# Substitutions in a helical minibinder against a DUF1990 protein

The starting design is an 84-residue minibinder that lays two helices against a DUF1990 domain-containing protein from Micrococcales.

Target: MKNQNKTSLTEPSNSSWAPSTEGYACWAKSIYIGQGVEQWRWACSQLLSWGIKTRSGFRVTPAVPVVPGQEPTISVHALGLTVLEPVRVIAVVNTEYRVGFAYQTLPGHPVCGEEAFVLERRDENIFLTIRSLTKPSSALPWRVLYPLLRVAQVLARWRYFRALKLKS

Starting design: DEEDEDEEDDDEEFEEYKEEFKEFVNEAKASMRKLEKEFAKLLENGIMSKESYEKYKAFNDLFEDMLRAIVEQFFKEMEEERKR

Here is the predicted structure of the unmutated complex.
């Protein structure tokens, strides 16, 4: 059992999720992304190498694999600005049929919360599940920008679901 | 479209994504309109300096540019995915 963190709110090891709504906007979705052992191995390798982010317009620094306790900075460049998103990986699951992780935001992040990305294989079919808890940062200017950040979040999630599909 | 035979649910999913996105865009626009009206009133009443109001207007312009860029990118990517 690789999940050692009891404080994970998105519970990437659990097949079902009943989140607390204590001030968070809760969001979750599961989408079929492909099938077969080659897709599975590739998608898991990508997921555990931050491919969800790096294939979706973000940079992750340092460029190292996902491990519990890692505190990378996720960044994006837009309109001449660089937005820094410090996070901590708090849970990792890595089994034959379920591979995923969750991270929590750290001070300086534009929003507060936690997000999990989980690949699940049922026979040959592969599903990507994203679970997200989001609330405004108390810090300016992020608090005022929160509505814009929610719009950006929709685009980001659209990209995340496409990031791990093998396309010809 | 090579996906038409088995992708009727995909068309509905695309429309659901579009509607969710538009709702958030409308909320962002409404939030900025409300803030703009409040700050214009503070300027008119003498509570906010002209210098501070100009800094707010610059911030508002940046917000609008960022929102426009996100909107353009989202619909571009959705249209490209739909054609695949």
């Amino acid at each position: 059992m690789k999940n050692q963190n009891k404080t994970s709110l998105t519970e990437p090891s659990n097949s079902s999720w009943a989140p607390s709504t204590e001030g968070y906007a809760c969001w979750a979705k599961s989408i079929y992304i492909g099938q077969g052992v080659e897709q599975w191995r590739w998608a898991c390798s990508q997921l555990l190498s931050w491919g969800i982010k790096t294939r979706s317009g973000f940079r992750v620094t340092p460029a190292v694999p996902v491990v519990p306790g890692q505190e990378p900075t996720i960044s994006v460049h837009a309109l001449g600005l660089t937005v820094l998103e410090p996070v901590r990986v708090i849970a990792v699951v890595n089994t034959e049929y379920r591979v995923g992780f969750a991270y929590q935001t750290l001070p300086g992040h534009p929003v507060c919360g936690e997000e999990a990305f989980v690949l699940e294989r049922r026979d040959e079919n592969i599903f990507l599940t994203i679970r997200s808890l989001t609330k405004p940062s108390s810090a300016l200017p992020w608090r005022v920008l929160y509505p814009l950040l929610r719009v950006a979040q929709v685009l980001a999630r659209w990209r995340y679901f496409r990031a791990l599909k093998l396309k010809s | 479209d090579e996906e038409d035979e088995d992708e009727e649910d995909d068309d509905e999913e695309f429309e659901e994504y579009k509607e969710e996105f538009k709702e958030f865009v409308n909320e962002a626009k409404a939030s900025m309109r409300k803030l703009e009206k409040e700050f214009a009133k503070l300027l008119e009443n003498g509570i906010m300096s002209k210098e501070s109001y100009e800094k707010y207007k610059a911030f508002n312009d940046l917000f609008e540019d960022m929102l426009r860029a996100i909107v353009e990118q989202f619909f571009k990517e959705m249209e490209e995915e739909r054609k695949r």

Both binder helices meet a helical stretch of the target, from V144 to R162. Mostly nonpolar side chains cover it, while the binder's E77 and E81 reach nearby positive charges. All structures and binding outcomes here come from computation, with no experimental measurement behind them. Each design modifies the best binder so far, called the template, and is compared with it.

## M to P at position 78

Binder M78, in the second helix, rests on target W158. Proline here is predicted to be strongly deleterious, and no reliable binding pose emerges. Lacking a backbone NH, it probably disrupts the helix beside W158.

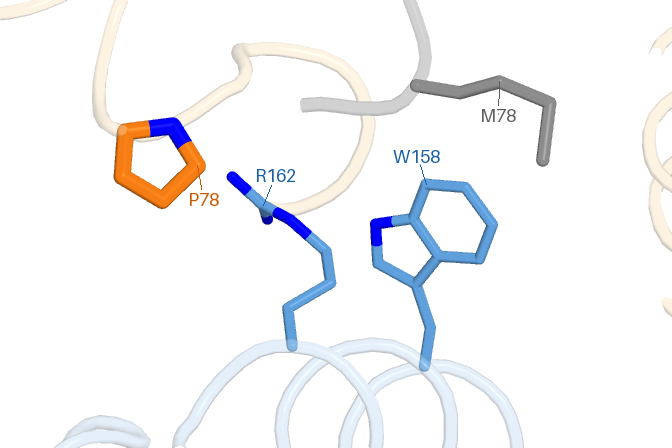
M to P at position 78, overlaid on the template's pose near target W158 and R162, with the old side chain gray, the new orange and target residues blue. Here and below, any dashes link polar atoms that lie close in one sampled model; some don't hold up in repeat predictions, and the text doesn't count them.

## E to Y at position 20, F to I at 74, E to Y at 77, M to Y at 78

Binder E20 grazes target W27, F74 packs against L155 and W158, E77 pairs with R159 and R162, and M78 touches W158. The combination is predicted to be highly deleterious. The binder cannot be placed with confidence, and no single substitution can be blamed.

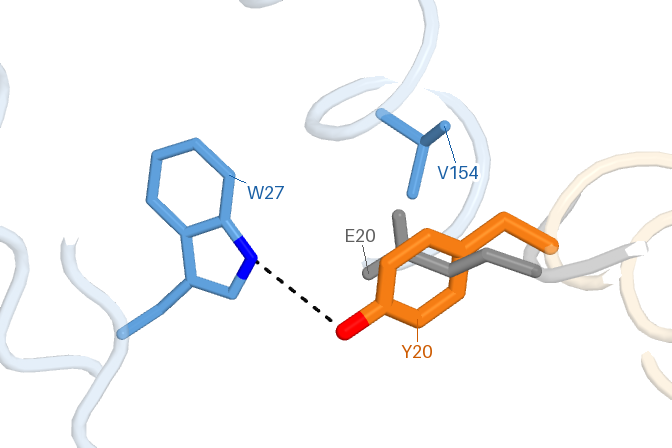
E to Y at position 20, with target W27 and V154.

## F to Y at position 63, L to P at 67, E to Q at 77, E to F at 81

Binder F63 and L67 flank target L148, also reaching L145 and V151 respectively, while E77 and E81 form salt bridges. A strongly deleterious effect is predicted, with no dependable pose. A mid-helix proline and the lost charges are both plausible causes.

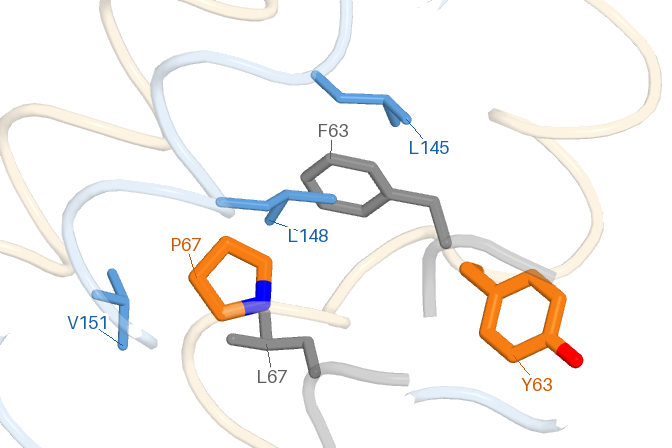
F to Y at position 63 and L to P at 67, with target L145, L148 and V151.

## F to V at position 74

The binder's F74 ring spans target L155 and W158. Valine is predicted to be severely deleterious and leaves the pose uncertain. Short and branched, it probably cannot fill the ring's space, and it favors helices less.

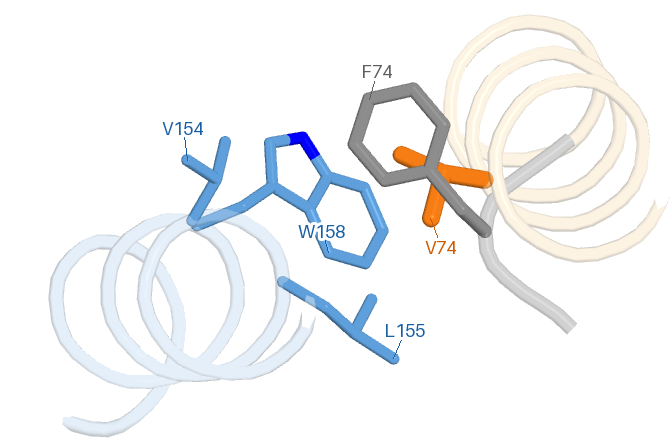
F to V at position 74, with target V154, L155 and W158.

## F to Y at position 74

This substitution adds a hydroxyl to the ring lying against target L155 and W158. It is predicted to be deleterious, though less so than valine. Both contacts persist, so they do not explain the loss; the hydroxyl may be poorly accommodated in nonpolar surroundings.

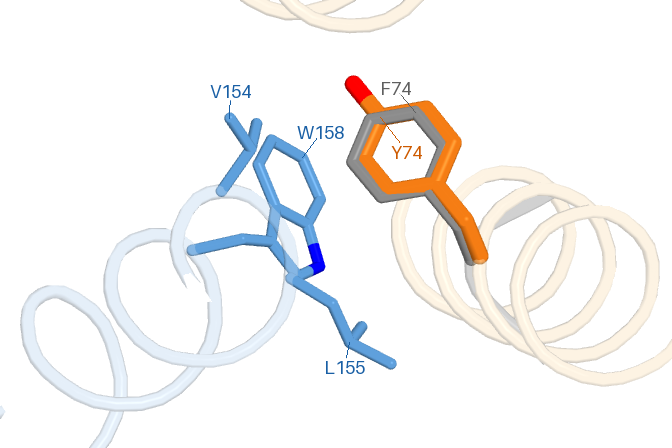
F to Y at position 74, with target V154, L155 and W158.

## E to P at position 81

Binder E81 packs against target W158 and R162 and forms salt bridges with R162 and K167. The prediction for proline is neutral, so the template stays. P81 makes no lasting target contact, while binder Y17 gains target K29, V154 and R157. That may compensate, and a proline so near the chain's end has little helix to disturb.

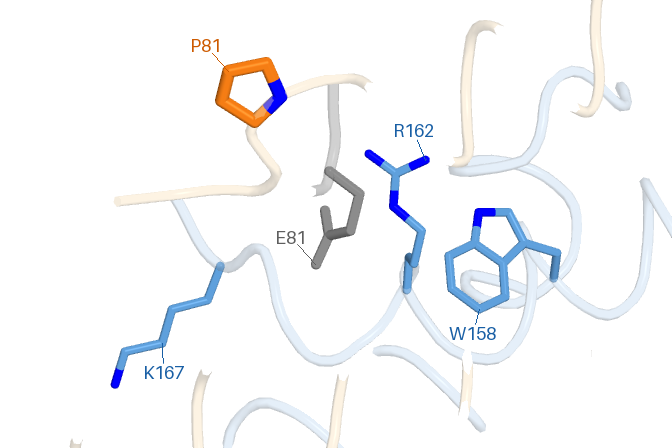
E to P at position 81, with target W158, R162 and K167.

## E to F at position 20

Binder E20, in the first helix, only brushes target W27. Phenylalanine is predicted to be strongly deleterious. The ring hardly reaches target V154; binder F14 and Y17 lose W158, and F24 loses V154. New contacts appear with target V144 and L81, suggesting that the binder shifts away from W158.

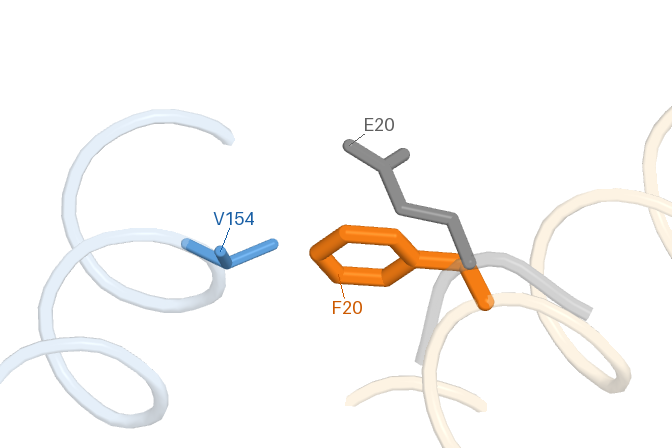
E to F at position 20 near target V154, with the old binder overlaid on the new pose.

## Q to R at position 73

Binder Q73 leans on target L155. Arginine is predicted to be neutral and is not carried forward. It keeps that contact but approaches target R159, where the like charge apparently costs little.

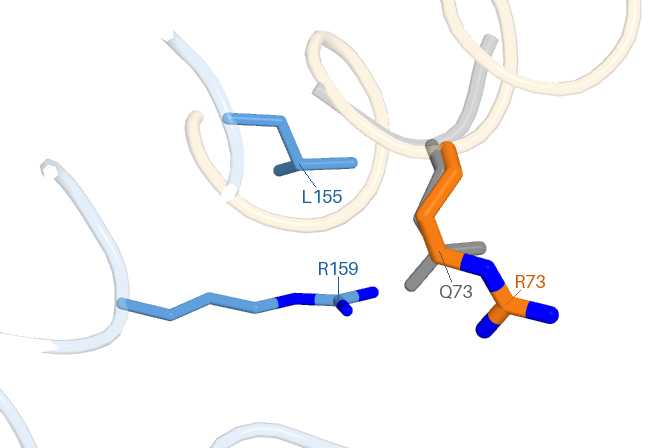
Q to R at position 73, with target L155 and R159.

## F to L at position 14

Binder F14 sits against target W158. With leucine, the predicted effect is neutral, leaving the template unchanged. L14 still touches W158, and binder Y17 gains target I31, so an aromatic ring seems unnecessary at position 14.

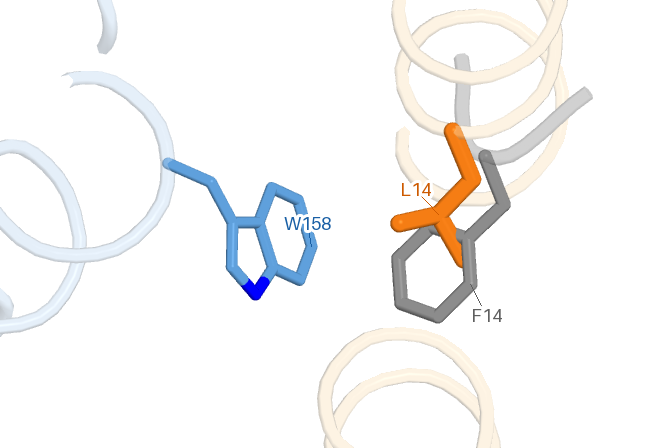
F to L at position 14, with target W158.

## E to A at position 13, E to Y at 20, F to L at 21, E to D at 81

Binder E13 and E20 skim target I31 and W27, F21 covers V151 and V154, and E81 engages W158, R162 and K167. Together the substitutions are predicted to be deleterious. Binder Y20 hydrogen-bonds to target W27 and R157, but L21 loses V151 and D81 keeps only the R162 salt bridge. Lost packing may outweigh the gains, though the causes cannot be separated.

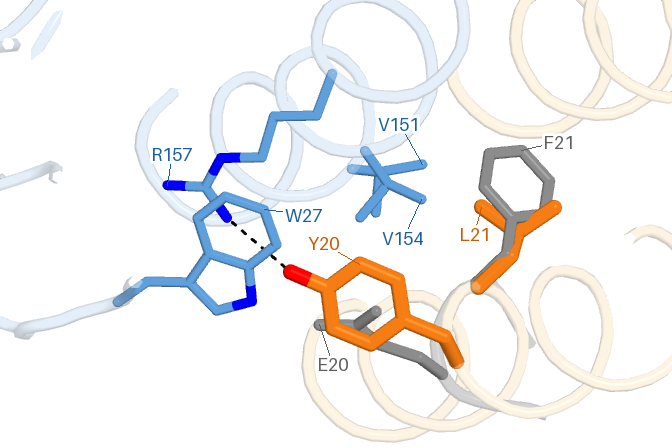
E to Y at position 20 and F to L at 21, with target W27, V151, V154 and R157.

## E to L at position 13

Binder E13 makes marginal contact with I31 on a target strand. Leucine is predicted to be beneficial, and this design becomes the template. L13 packs against I31, and binder E20 settles onto target W27. A nonpolar side chain probably suits the isoleucine better than a carboxylate does.

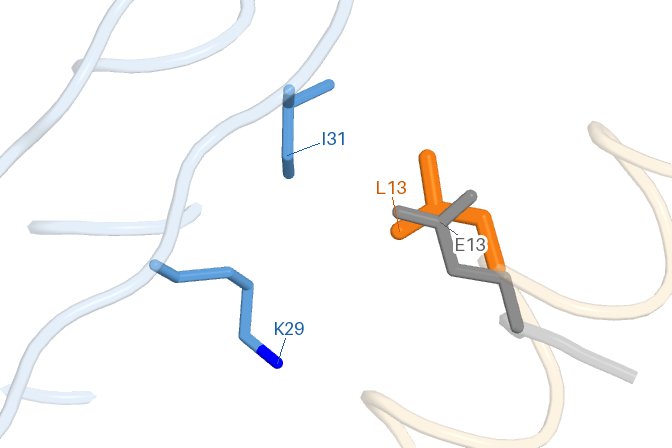
E to L at position 13, with target K29 and I31.

## E to P at position 20, F to M at 63, I to Y at 70, E to Y at 81

In the new template, binder E20 hydrogen-bonds to target W27 and pairs with K29. Binder F63 touches target L148, I70 touches L148 and A152, and E81 meets W158 and R162. This set is predicted to be highly deleterious. Binder P20 loses its contacts, M63 moves to target L145, Y81 gives up the salt bridge, and F74 leaves W158. Y70 keeps its neighbors, but any of the substitutions could contribute.

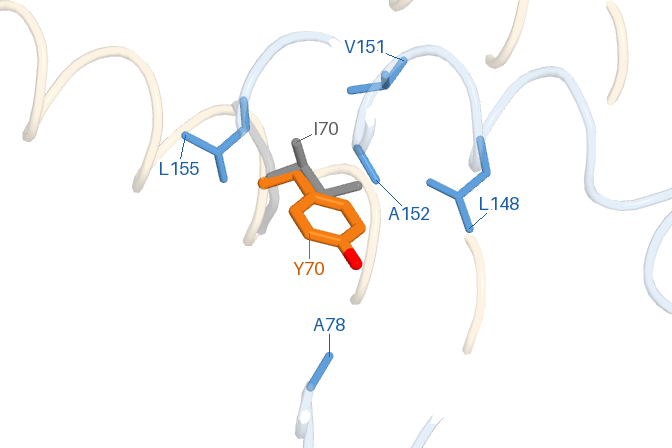
I to Y at position 70, with target A78, L148, V151, A152 and L155.

## I to Y at position 70

Here only binder I70, nestled against target L148 and A152, changes. Tyrosine alone is predicted to be strongly deleterious, yielding no trustworthy pose. It is probably too bulky for this spot, which could also account for the preceding result.

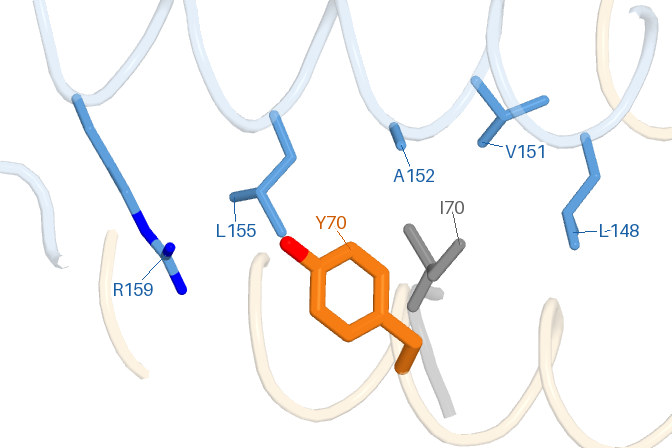
I to Y at position 70, overlaid on the template's pose near target L148, V151, A152, L155 and R159.

## A to G at position 28

The methyl group of binder A28 rests on target P147. Removing it is predicted to have a large deleterious effect. G28 scarcely reaches P147, and binder V25, S31 and F59 lose target V151, P147 and L145 respectively, despite gains around W158. Glycine likely both leaves a gap and loosens the helix.

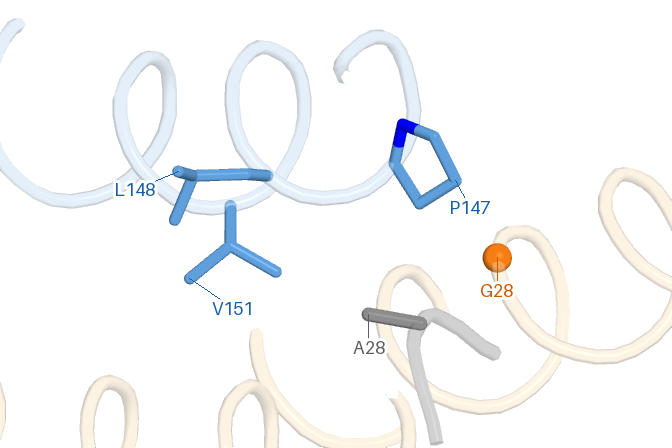
A to G at position 28, with target P147, L148 and V151.

## E to L at position 20, F to L at 21, L to Q at 67, E to M at 77

Binder E20 and E77 make polar contacts with the target, while F21 and L67 share target V151. The predicted effect is severely deleterious, and no convincing pose remains. Lost salt bridges and a polar glutamine in the nonpolar core are possible reasons, neither tested alone.

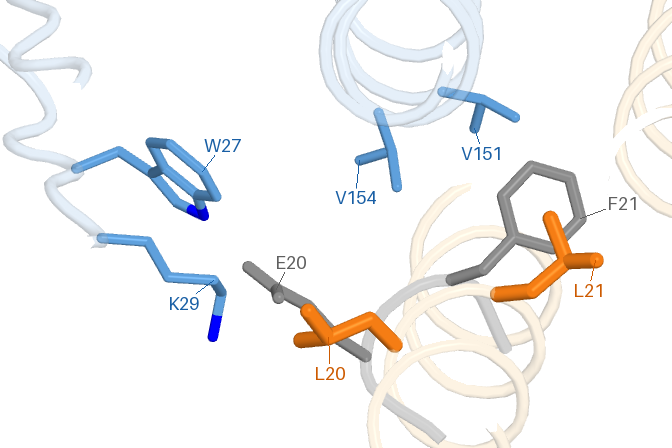
E to L at position 20 and F to L at 21, overlaid on the template's pose near target W27, K29, V151 and V154.

## D to M at position 4, Y to M at 17, D to K at 61, M to V at 78

Binder D4 and D61 have no stable target contact. Binder Y17 packs against target K29, V154 and W158, hydrogen-bonding to the backbone of the latter two, and M78 touches W158. The combination is predicted to be beneficial and becomes the template.

Binder M17 lies against target R157, W158 and F161, V78 retains W158, and M4 and K61 remain off the interface. Binder L13 gains target K29 and F161, and D10 pairs with K165, although E20 stops packing on W27. Flexible methionine may let the first helix settle toward F161, but no substitution can be credited individually.

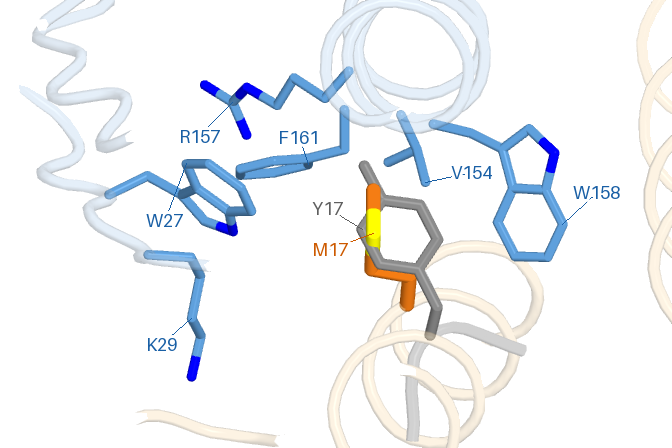
Y to M at position 17, with target W27, K29, V154, R157, W158 and F161.

## The resulting design

This last template is the best overall, combining L13 with M4, M17, K61 and V78. It is predicted to improve on the start and has a confidently modelled interface.

Final design: DEEMEDEEDDDELFEEMKEEFKEFVNEAKASMRKLEKEFAKLLENGIMSKESYEKYKAFNKLFEDMLRAIVEQFFKEVEEERKR

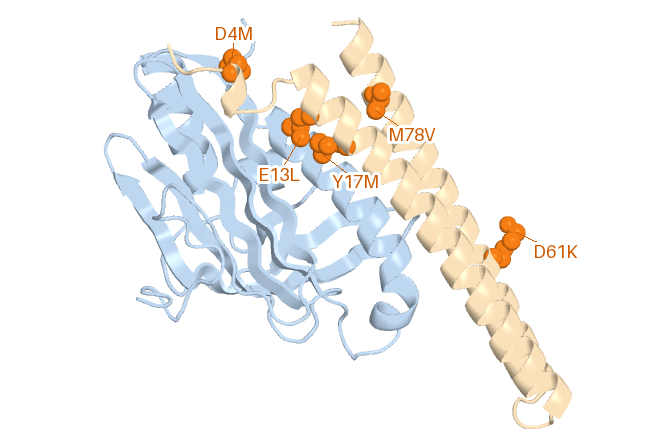
The final complex, with the target pale blue, the binder pale orange and side chains that differ from the start as orange spheres.

## What this target wants

The predictions favor continuous nonpolar coverage of the target from V144 to W158, supplied by binder F21, F24, V25, F59, F63, M66 and L67. Single substitutions make the clearest case for phenylalanine at binder position 74, isoleucine over tyrosine at 70, and alanine over glycine at 28.

They also favor leucine at binder position 13, extending the interface to target I31. M17 and V78 suit the region around target W158, though only as tested in combination. Position 14 accepts leucine or phenylalanine.

At the polar rim, binder E20 and E77 are worth keeping: every design replacing either fares worse, although only position 20 is tested alone. Positions 73 and 81 appear more forgiving. The predictions argue against proline within the contacting helices, except near the chain's end, and against phenylalanine at 20 or added bulk at 70.